# Minibinder substitutions against a DNA-directed RNA polymerase subunit

The target was a DNA-directed RNA polymerase subunit from Bilateria, or possibly one domain of it.

Target sequence: MFYHISLEHEILLHPRYFGPNLLNTVKQKLFTEVEGTCTGKYGFVIAVTTIDNIGAGVIQPGRGFVLYPVKYKAIVFRPFKGEVVDAVVTQVNKVRPYIVMGGACGSVSRVLAPYTQNGRIEPGPGQTAPSYKKKKKDIVIQQDDEIRLKIVGTRVDKNDIFAIGSLMDDYLGLVS

Starting binder sequence: EKYRFRRFDDPSSPYFAIAEYPERNLIHEFYKLPNGGFSIKVKYRIGENEYRVFDNPIKELNQ

Here is the predicted structure of the unmutated complex.
Amino acid sequence: MFYHISLEHEILLHPRYFGPNLLNTVKQKLFTEVEGTCTGKYGFVIAVTTIDNIGAGVIQPGRGFVLYPVKYKAIVFRPFKGEVVDAVVTQVNKVRPYIVMGGACGSVSRVLAPYTQNGRIEPGPGQTAPSYKKKKKDIVIQQDDEIRLKIVGTRVDKNDIFAIGSLMDDYLGLVS
Amino acid sequence: EKYRFRRFDDPSSPYFAIAEYPERNLIHEFYKLPNGGFSIKVKYRIGENEYRVFDNPIKELNQ
């Protein structure tokens, strides 16, 4: 889900930027270095909301660079096991038994929902991509649909987070 | 290419930032709430001027 959390980052500042604009330079450098990055610990840092503290600079040996510890808050995206999320179906894969989903989390993470005995992959209407049909309900899930799923597991890759979701419960699946 | 981010410094605007991910058909719109918190609206492009829109809560972890 999306979280607003406190984070820390160190900014290395070249001496040419010392002066009355120091704080603005540190601020802009923070945005550039942290926004759009992904770590397994915090997930995807999407937007910095506040800079809480720029600590005292520590002069580095050699060339006079200064290291500034910065405490800030940001909106991050981090999927957790047990979360119920809404997402957009980006692909229904007929070869591998998974629905690939984006949506609220899809730009920076992939969510895979294996189909189950409660549903099957079917050809989409006309010549469109394959769709998932949930058994016991005449409900079809296809590309661009909004769905609700429960995260049952996550796996962190080097610069990405993958989630495995479930559509098993009756309150899961197509939300429209 | 992969990520575009704009900040808005207009105190009268409910927006404070928009993040765009063109390759993923995705837009994040960040709003300031009257109570001092934040909200995100996630837009997924399904056509030239057509979007799926999600209002997502933002949870405070260290509260």
């Amino acid at each position: 889900m999306f979280y607003h959390i406190s984070l820390e980052h160190e900014i290395l500042l070249h001496p040419r930027y010392f002066g009355p604009n120091l704080l603005n330079t540190v601020k802009q450098k923070l945005f550039t270095e942290v926004e759009g990055t992904c770590t397994g610990k915090y997930g995807f840092v999407i937007a910095v909301t506040t800079i809480d503290n720029i600590g005292a600079g520590v002069i580095q040996p050699g060339r006079g660079f200064v290291l500034y510890p910065v405490k800030y808050k940001a909106i991050v995206f981090r999927p957790f096991k047990g979360e119920v999320v809404d997402a957009v179906v980006t692909q229904v894969n007929k070869v591998r038994p998974y629905i690939v989903m984006g949506g609220a989390c899809g730009s920076v993470s992939r969510v895979l929902a294996p189909y189950t005995q409660n549903g099957r992959i079917e050809p989409g209407p006309g010549q469109t991509a394959p769709s998932y049909k949930k058994k016991k309900k005449d409900i079809v899930i296809q590309q661009d649909d909004e769905i609700r799923l429960k995260i049952v597991g996550t796996r962190v890759d080097k610069n990405d987070i993958f989630a495995i979701g479930s559509l098993m419960d009756d309150y899961l699946g197509l939300v429209s | 290419e992969k990520y575009r981010f704009r900040r808005f410094d207009d105190p009268s605007s409910p927006y404070f930032a928009i993040a765009e991910y063109p390759e993923r058909n995705l837009i994040h719109e960040f709003y300031k709430l009257p109570n001092g918190g934040f909200s995100i609206k996630v837009k997924y492009r399904i056509g030239e001027n057509e979007y799926r829109v999600f209002d997502n809560p933002i949870k405070e972890l260290n509260q």

All structures and outcomes came from comparing computational predictions, and none was measured.

## I58V

The I58V candidate outperformed the starting design in silico and became the current lead. In this binder loop, valine touched the same target residues as isoleucine: Phe2, Tyr3, His4 and Ile75. The smaller branched side chain may have fitted more comfortably, although the contacts alone did not explain the gain.

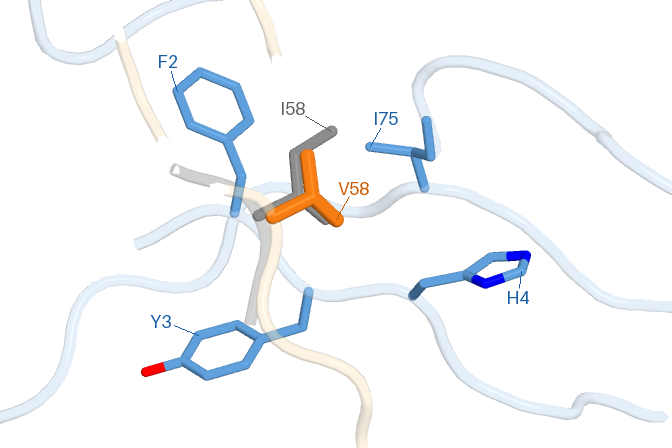
I58V, with the old side chain in gray, the new one in orange, and target Phe2, Tyr3, His4 and Ile75 in blue. In every panel, a dashed line is a polar contact in that particular model; the text counts only contacts that most of the models share.

## L61E

L61E left the ranking about the same and was not kept. The binder's loop residue Leu61 lay against target Tyr3 and Ile5, with a backbone hydrogen bond to target His4. Glutamate gave up the Tyr3 contact but added hydrogen bonds to target Ser6, so polar bonding may have compensated for lost packing.

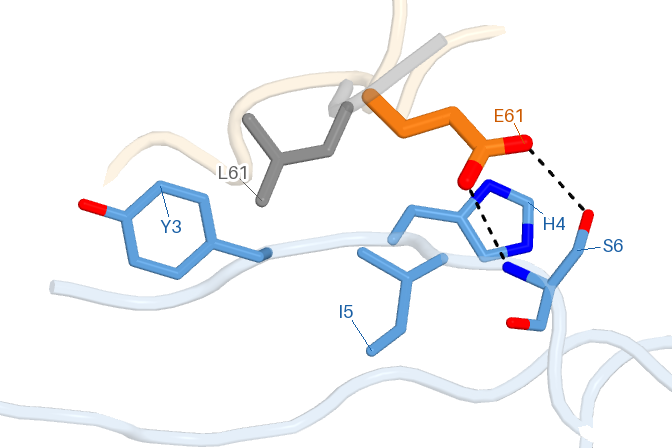
L61E beside target Tyr3, His4, Ile5 and Ser6.

## Y3W

With Y3W, predicted affinity was essentially unchanged, and the current lead stood. Binder Tyr3 hydrogen-bonded from a loop to the backbone of target Ile46, whereas tryptophan rested against target Gly106 and Ser107. Binder Phe5 also lost contact with target Ala47. The larger ring apparently traded one set of interactions for another of similar value.

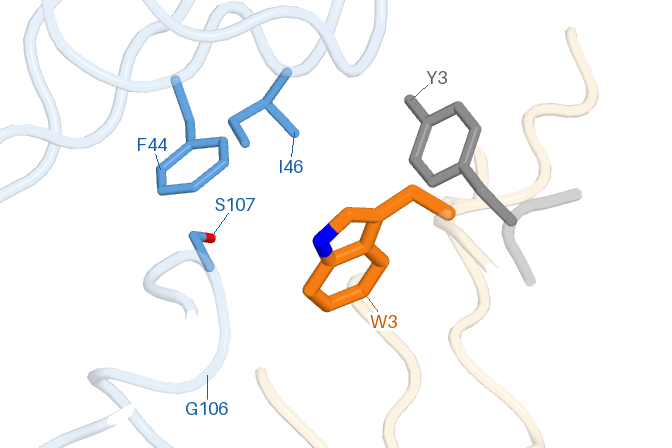
Y3W with target Phe44, Ile46, Gly106 and Ser107.

## I40Y

I40Y ranked far worse than the current lead and was discarded. Both side chains met target Phe2 from the binder's fourth strand, but with tyrosine present, binder Val42 no longer did, and binder Tyr3 lost its hydrogen bond to target Ile46. The bulky, polar-tipped ring may have disturbed the surrounding fit.

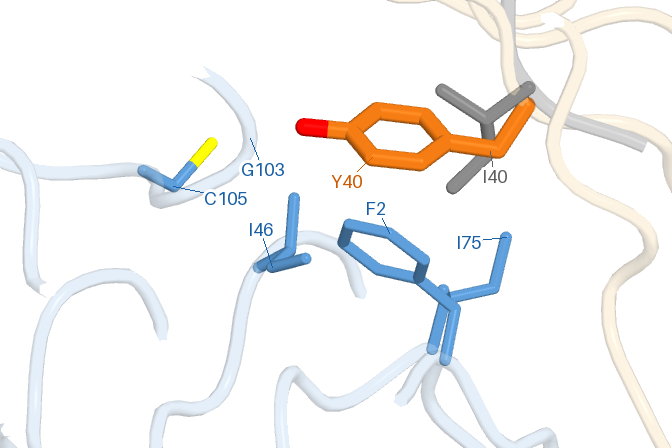
I40Y with target Phe2, Ile46, Ile75, Gly103 and Cys105.

## F16R, A19V and R24K

Together, F16R, A19V and R24K increased predicted affinity, and all three were carried forward. On the binder's second strand, neither Phe16 nor Ala19 had made a consistent target contact in the current lead. Arg16 lay against target Thr49 and hydrogen-bonded to its backbone, while Val19 grazed target Ile46 and Ala47. In a binder loop, Arg24 had only brushed target Ser107 and Val108, whereas Lys24 bonded to the Val108 backbone.

Long, basic side chains suit exposed backbone carbonyls, which may explain the gain, but no substitution could be credited individually.

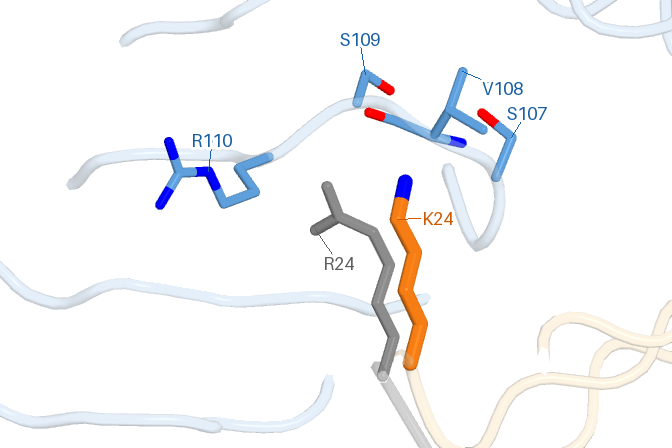
R24K near target Ser107, Val108, Ser109 and Arg110.

## L61S

The L61S candidate underperformed in silico, so leucine stayed. Serine preserved the backbone bond to target His4 and the contact with target Ile5, but did not reach target Tyr3. Binder Tyr21 and Lys24 also lost their contacts with target Val108. Unlike glutamate, serine added no bonds to target Ser6, which suggests that the lost packing went uncompensated.

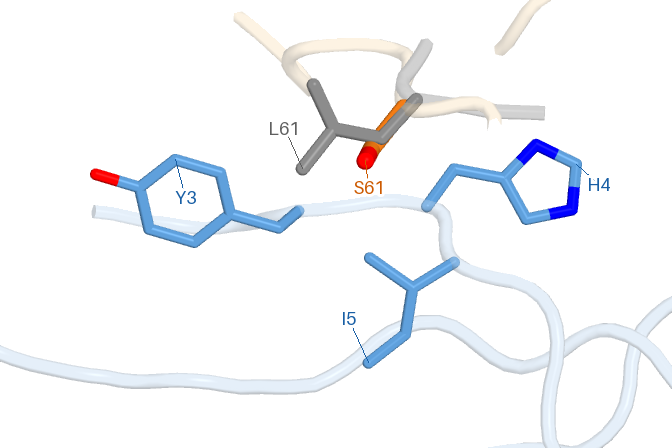
L61S beside target Tyr3, His4 and Ile5.

## F38P

Predicted affinity decreased sharply with F38P, which was dropped. Binder Phe38, on the fourth strand, had bridged target His4, Thr49 and Ile75. The proline candidate could not be placed reliably on the target, so its contacts were unknown. Proline removes both the aromatic ring and a backbone hydrogen-bond donor, and may have damaged the strand as well as the interface.

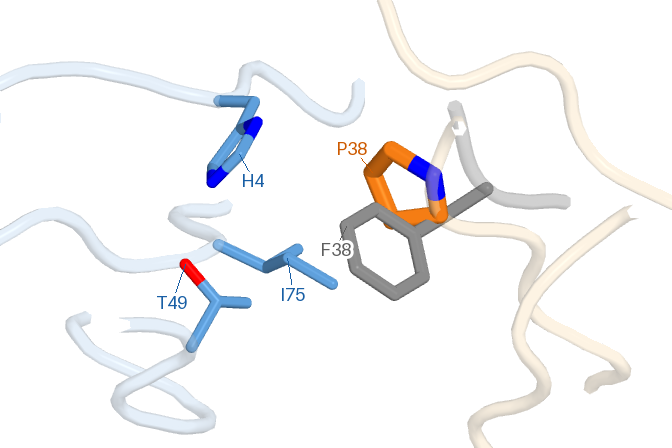
F38P with target His4, Thr49 and Ile75.

## K24R, R52K and N62D

The combination of K24R, R52K and N62D ranked worse and was not retained. Binder Arg24 bonded to the backbone of target Ser107 instead of Val108 and touched target Ser109. On the binder's fifth strand, Lys52 still met target Val88 but lacked arginine's bond to the target Asp144 backbone.

Near the binder's C-terminus, Asn62 had hydrogen-bonded to target His4 and Ser6 and touched target Ile5 and Lys73, whereas Asp62 made no lasting contact. Aspartate lacks asparagine's side-chain donor, a plausible cause of the decline, though this candidate did not separate the substitutions.

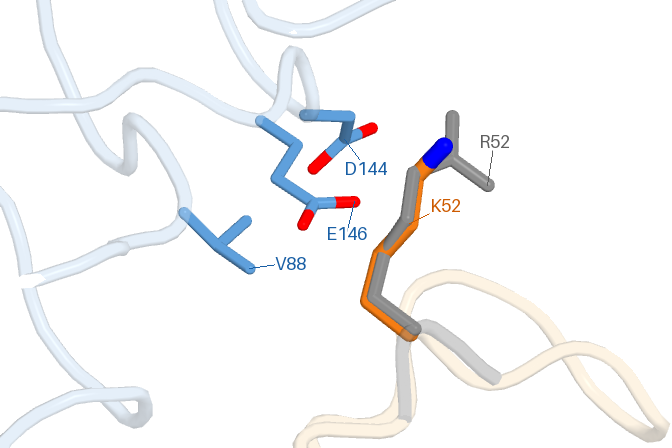
R52K with target Val88, Asp144 and Glu146.

## F5I

F5I ranked better and became the current lead. On the binder's first strand, Phe5 had touched target Glu35, Ile46 and Ala47, while isoleucine kept only Ala47. Nearby, binder Tyr3 settled against Glu35 and moved its hydrogen bond from that residue's backbone to the backbone of Ile46. Binder Phe30 also reached Ala47. The smaller side chain may have let its neighbors fit better, despite some contact lost by binder Arg16 and Lys24.

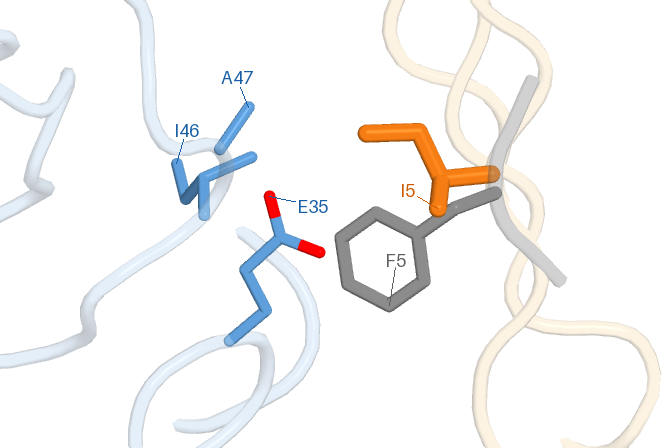
F5I beside target Glu35, Ile46 and Ala47.

## R7M, N56M and K59M

Introducing R7M, N56M and K59M decreased predicted affinity, and none was kept. Arg7, on the binder's first strand, had leaned on target Phe31 and formed a salt bridge with target Glu35; methionine merely skimmed target Val48. Binder Met56, on the fifth strand, still touched target Phe2. In the adjoining loop, binder Met59 kept the backbone bonds to target Phe2 and His4 but lost contact with target Met1. The missing salt bridge was a likely cost, although it was not isolated here.

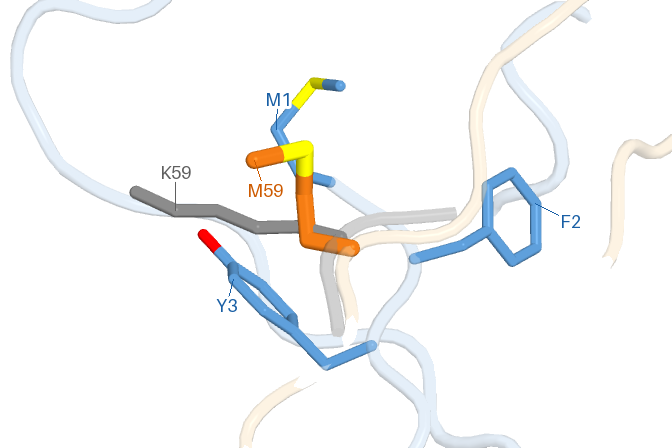
K59M alongside target Met1, Phe2 and Tyr3.

## I5E

I5E underperformed the current lead in silico and was set aside. It replaced the binder's nonpolar contact on target Ala47 with a negative charge close to target Glu35. Binder Tyr3 and Val19 also lost their contacts with target Ile46. Charge repulsion probably contributed, and the residues tried here suggested a preference for a compact hydrophobic side chain.

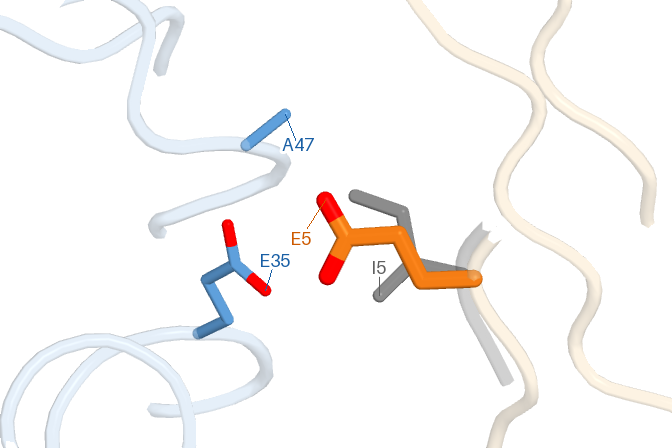
I5E near target Glu35 and Ala47.

## R7N

The R7N candidate ranked worse, so arginine remained. Short, neutral asparagine made no consistent target contact, giving up both target Phe31 and the salt bridge to target Glu35. Binder Arg6 took over those partners, but binder Tyr3 and Val19 lost hold of target Ile46. Recruiting the neighboring arginine may have pulled this part of the binder out of position.

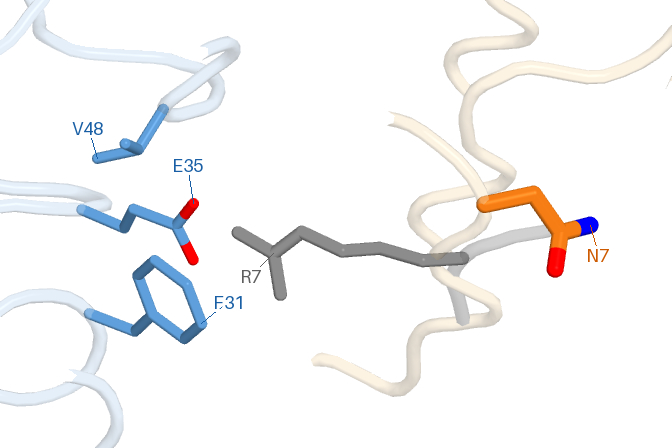
R7N with target Phe31, Glu35 and Val48.

## P57I

P57I made no appreciable difference to predicted affinity and was not adopted. Pro57, on the binder's fifth strand, only grazed target Met1 and Phe2, and isoleucine was similarly marginal against Phe2. Neither side chain appeared to contribute much to the interface.

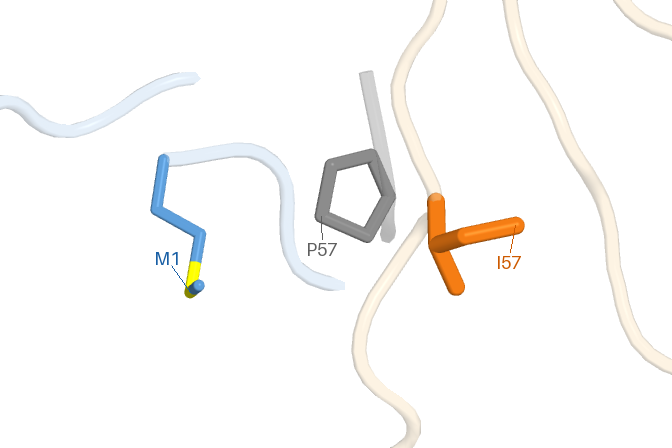
P57I near target Met1.

## V58F

V58F underperformed in silico by a wide margin, leaving the current lead in place. Binder Val58 had nestled among target Phe2, Tyr3, His4 and Ile75, whereas the phenylalanine candidate yielded no trustworthy bound arrangement. Since valine had also ranked above isoleucine, the site probably had too little room for an aromatic ring.

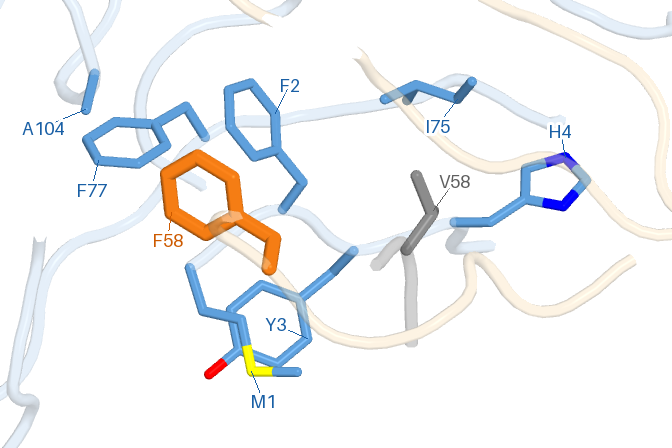
V58F laid onto the earlier design's pose, with target residues including Phe2, Tyr3, His4 and Ile75.

## F30I

Predicted affinity increased with F30I, and this candidate became the current lead. Phe30, on the binder's third strand, had contacted target Ile46, Ala47 and Ile75. Isoleucine retained only Ile75, while binder Arg16 regained its packing against target Thr49. A smaller, strand-favoring side chain may have helped the surfaces settle together despite covering less of the target itself.

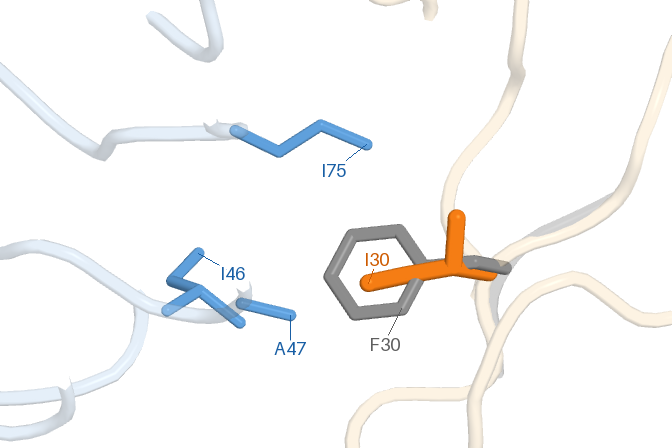
F30I beside target Ile46, Ala47 and Ile75.

## R52K

On its own, R52K ranked about level with the current lead and was not carried forward. Binder Lys52 kept the contact with target Val88 but lost arginine's packing on target Glu146 and its bond to the target Asp144 backbone. Those interactions therefore seemed dispensable. This pointed to N62D or K24R in the earlier combination, although the background sequence had since changed.

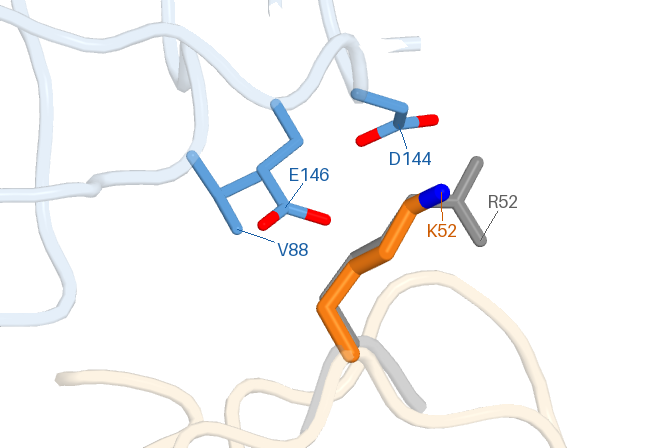
R52K beside target Val88, Asp144 and Glu146.

## Final design

The best design carried F5I, F16R, A19V, R24K, F30I and I58V. It ranked far better than the start, and its interface was predicted with confidence.

Final binder sequence: EKYRIRRFDDPSSPYRAIVEYPEKNLIHEIYKLPNGGFSIKVKYRIGENEYRVFDNPVKELNQ

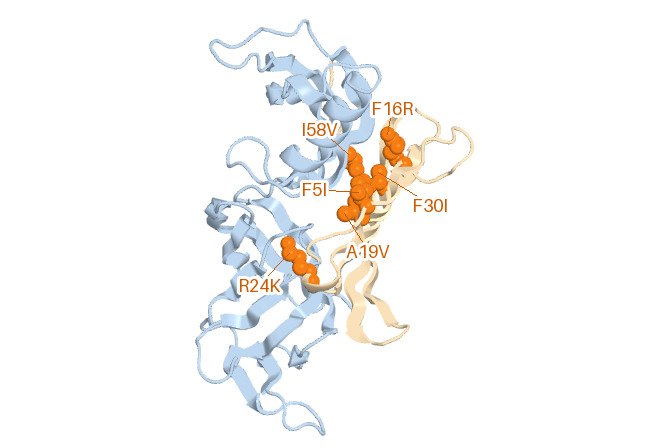
The whole final complex, with the target in pale blue, the binder in pale orange and side chains that differ from the start as orange spheres.

## What this target wants from a binder

The predictions favored compact, branched hydrophobic side chains at the center of the interface: binder Ile5 on target Ala47, Ile30 on target Ile75, Ile40 on target Phe2, and Val58 between the target's N-terminal strand and Ile75. An aromatic residue ranked worse at each position. Binder Phe38 kept its ring against target His4, Thr49 and Ile75, although only proline was compared with it.

Around this center, the predictions favored binder Arg7 for reaching target Phe31 and Glu35. Binder residues 59 to 62 ran along the target's N-terminal strand, with leucine or glutamate serving about equally at 61. Hydrogen-bond donors at binder positions 16 and 62 looked useful, but only on the evidence of combined substitutions. Binder Tyr44 and Phe54 covered the patch around target Val88 and were never varied, while positions 3, 52 and 57 tolerated the replacements tried.

The predictions argued against extra bulk at binder positions 40 and 58, proline at 38, a negative charge at 5, a neutral replacement for Arg7, and serine at 61.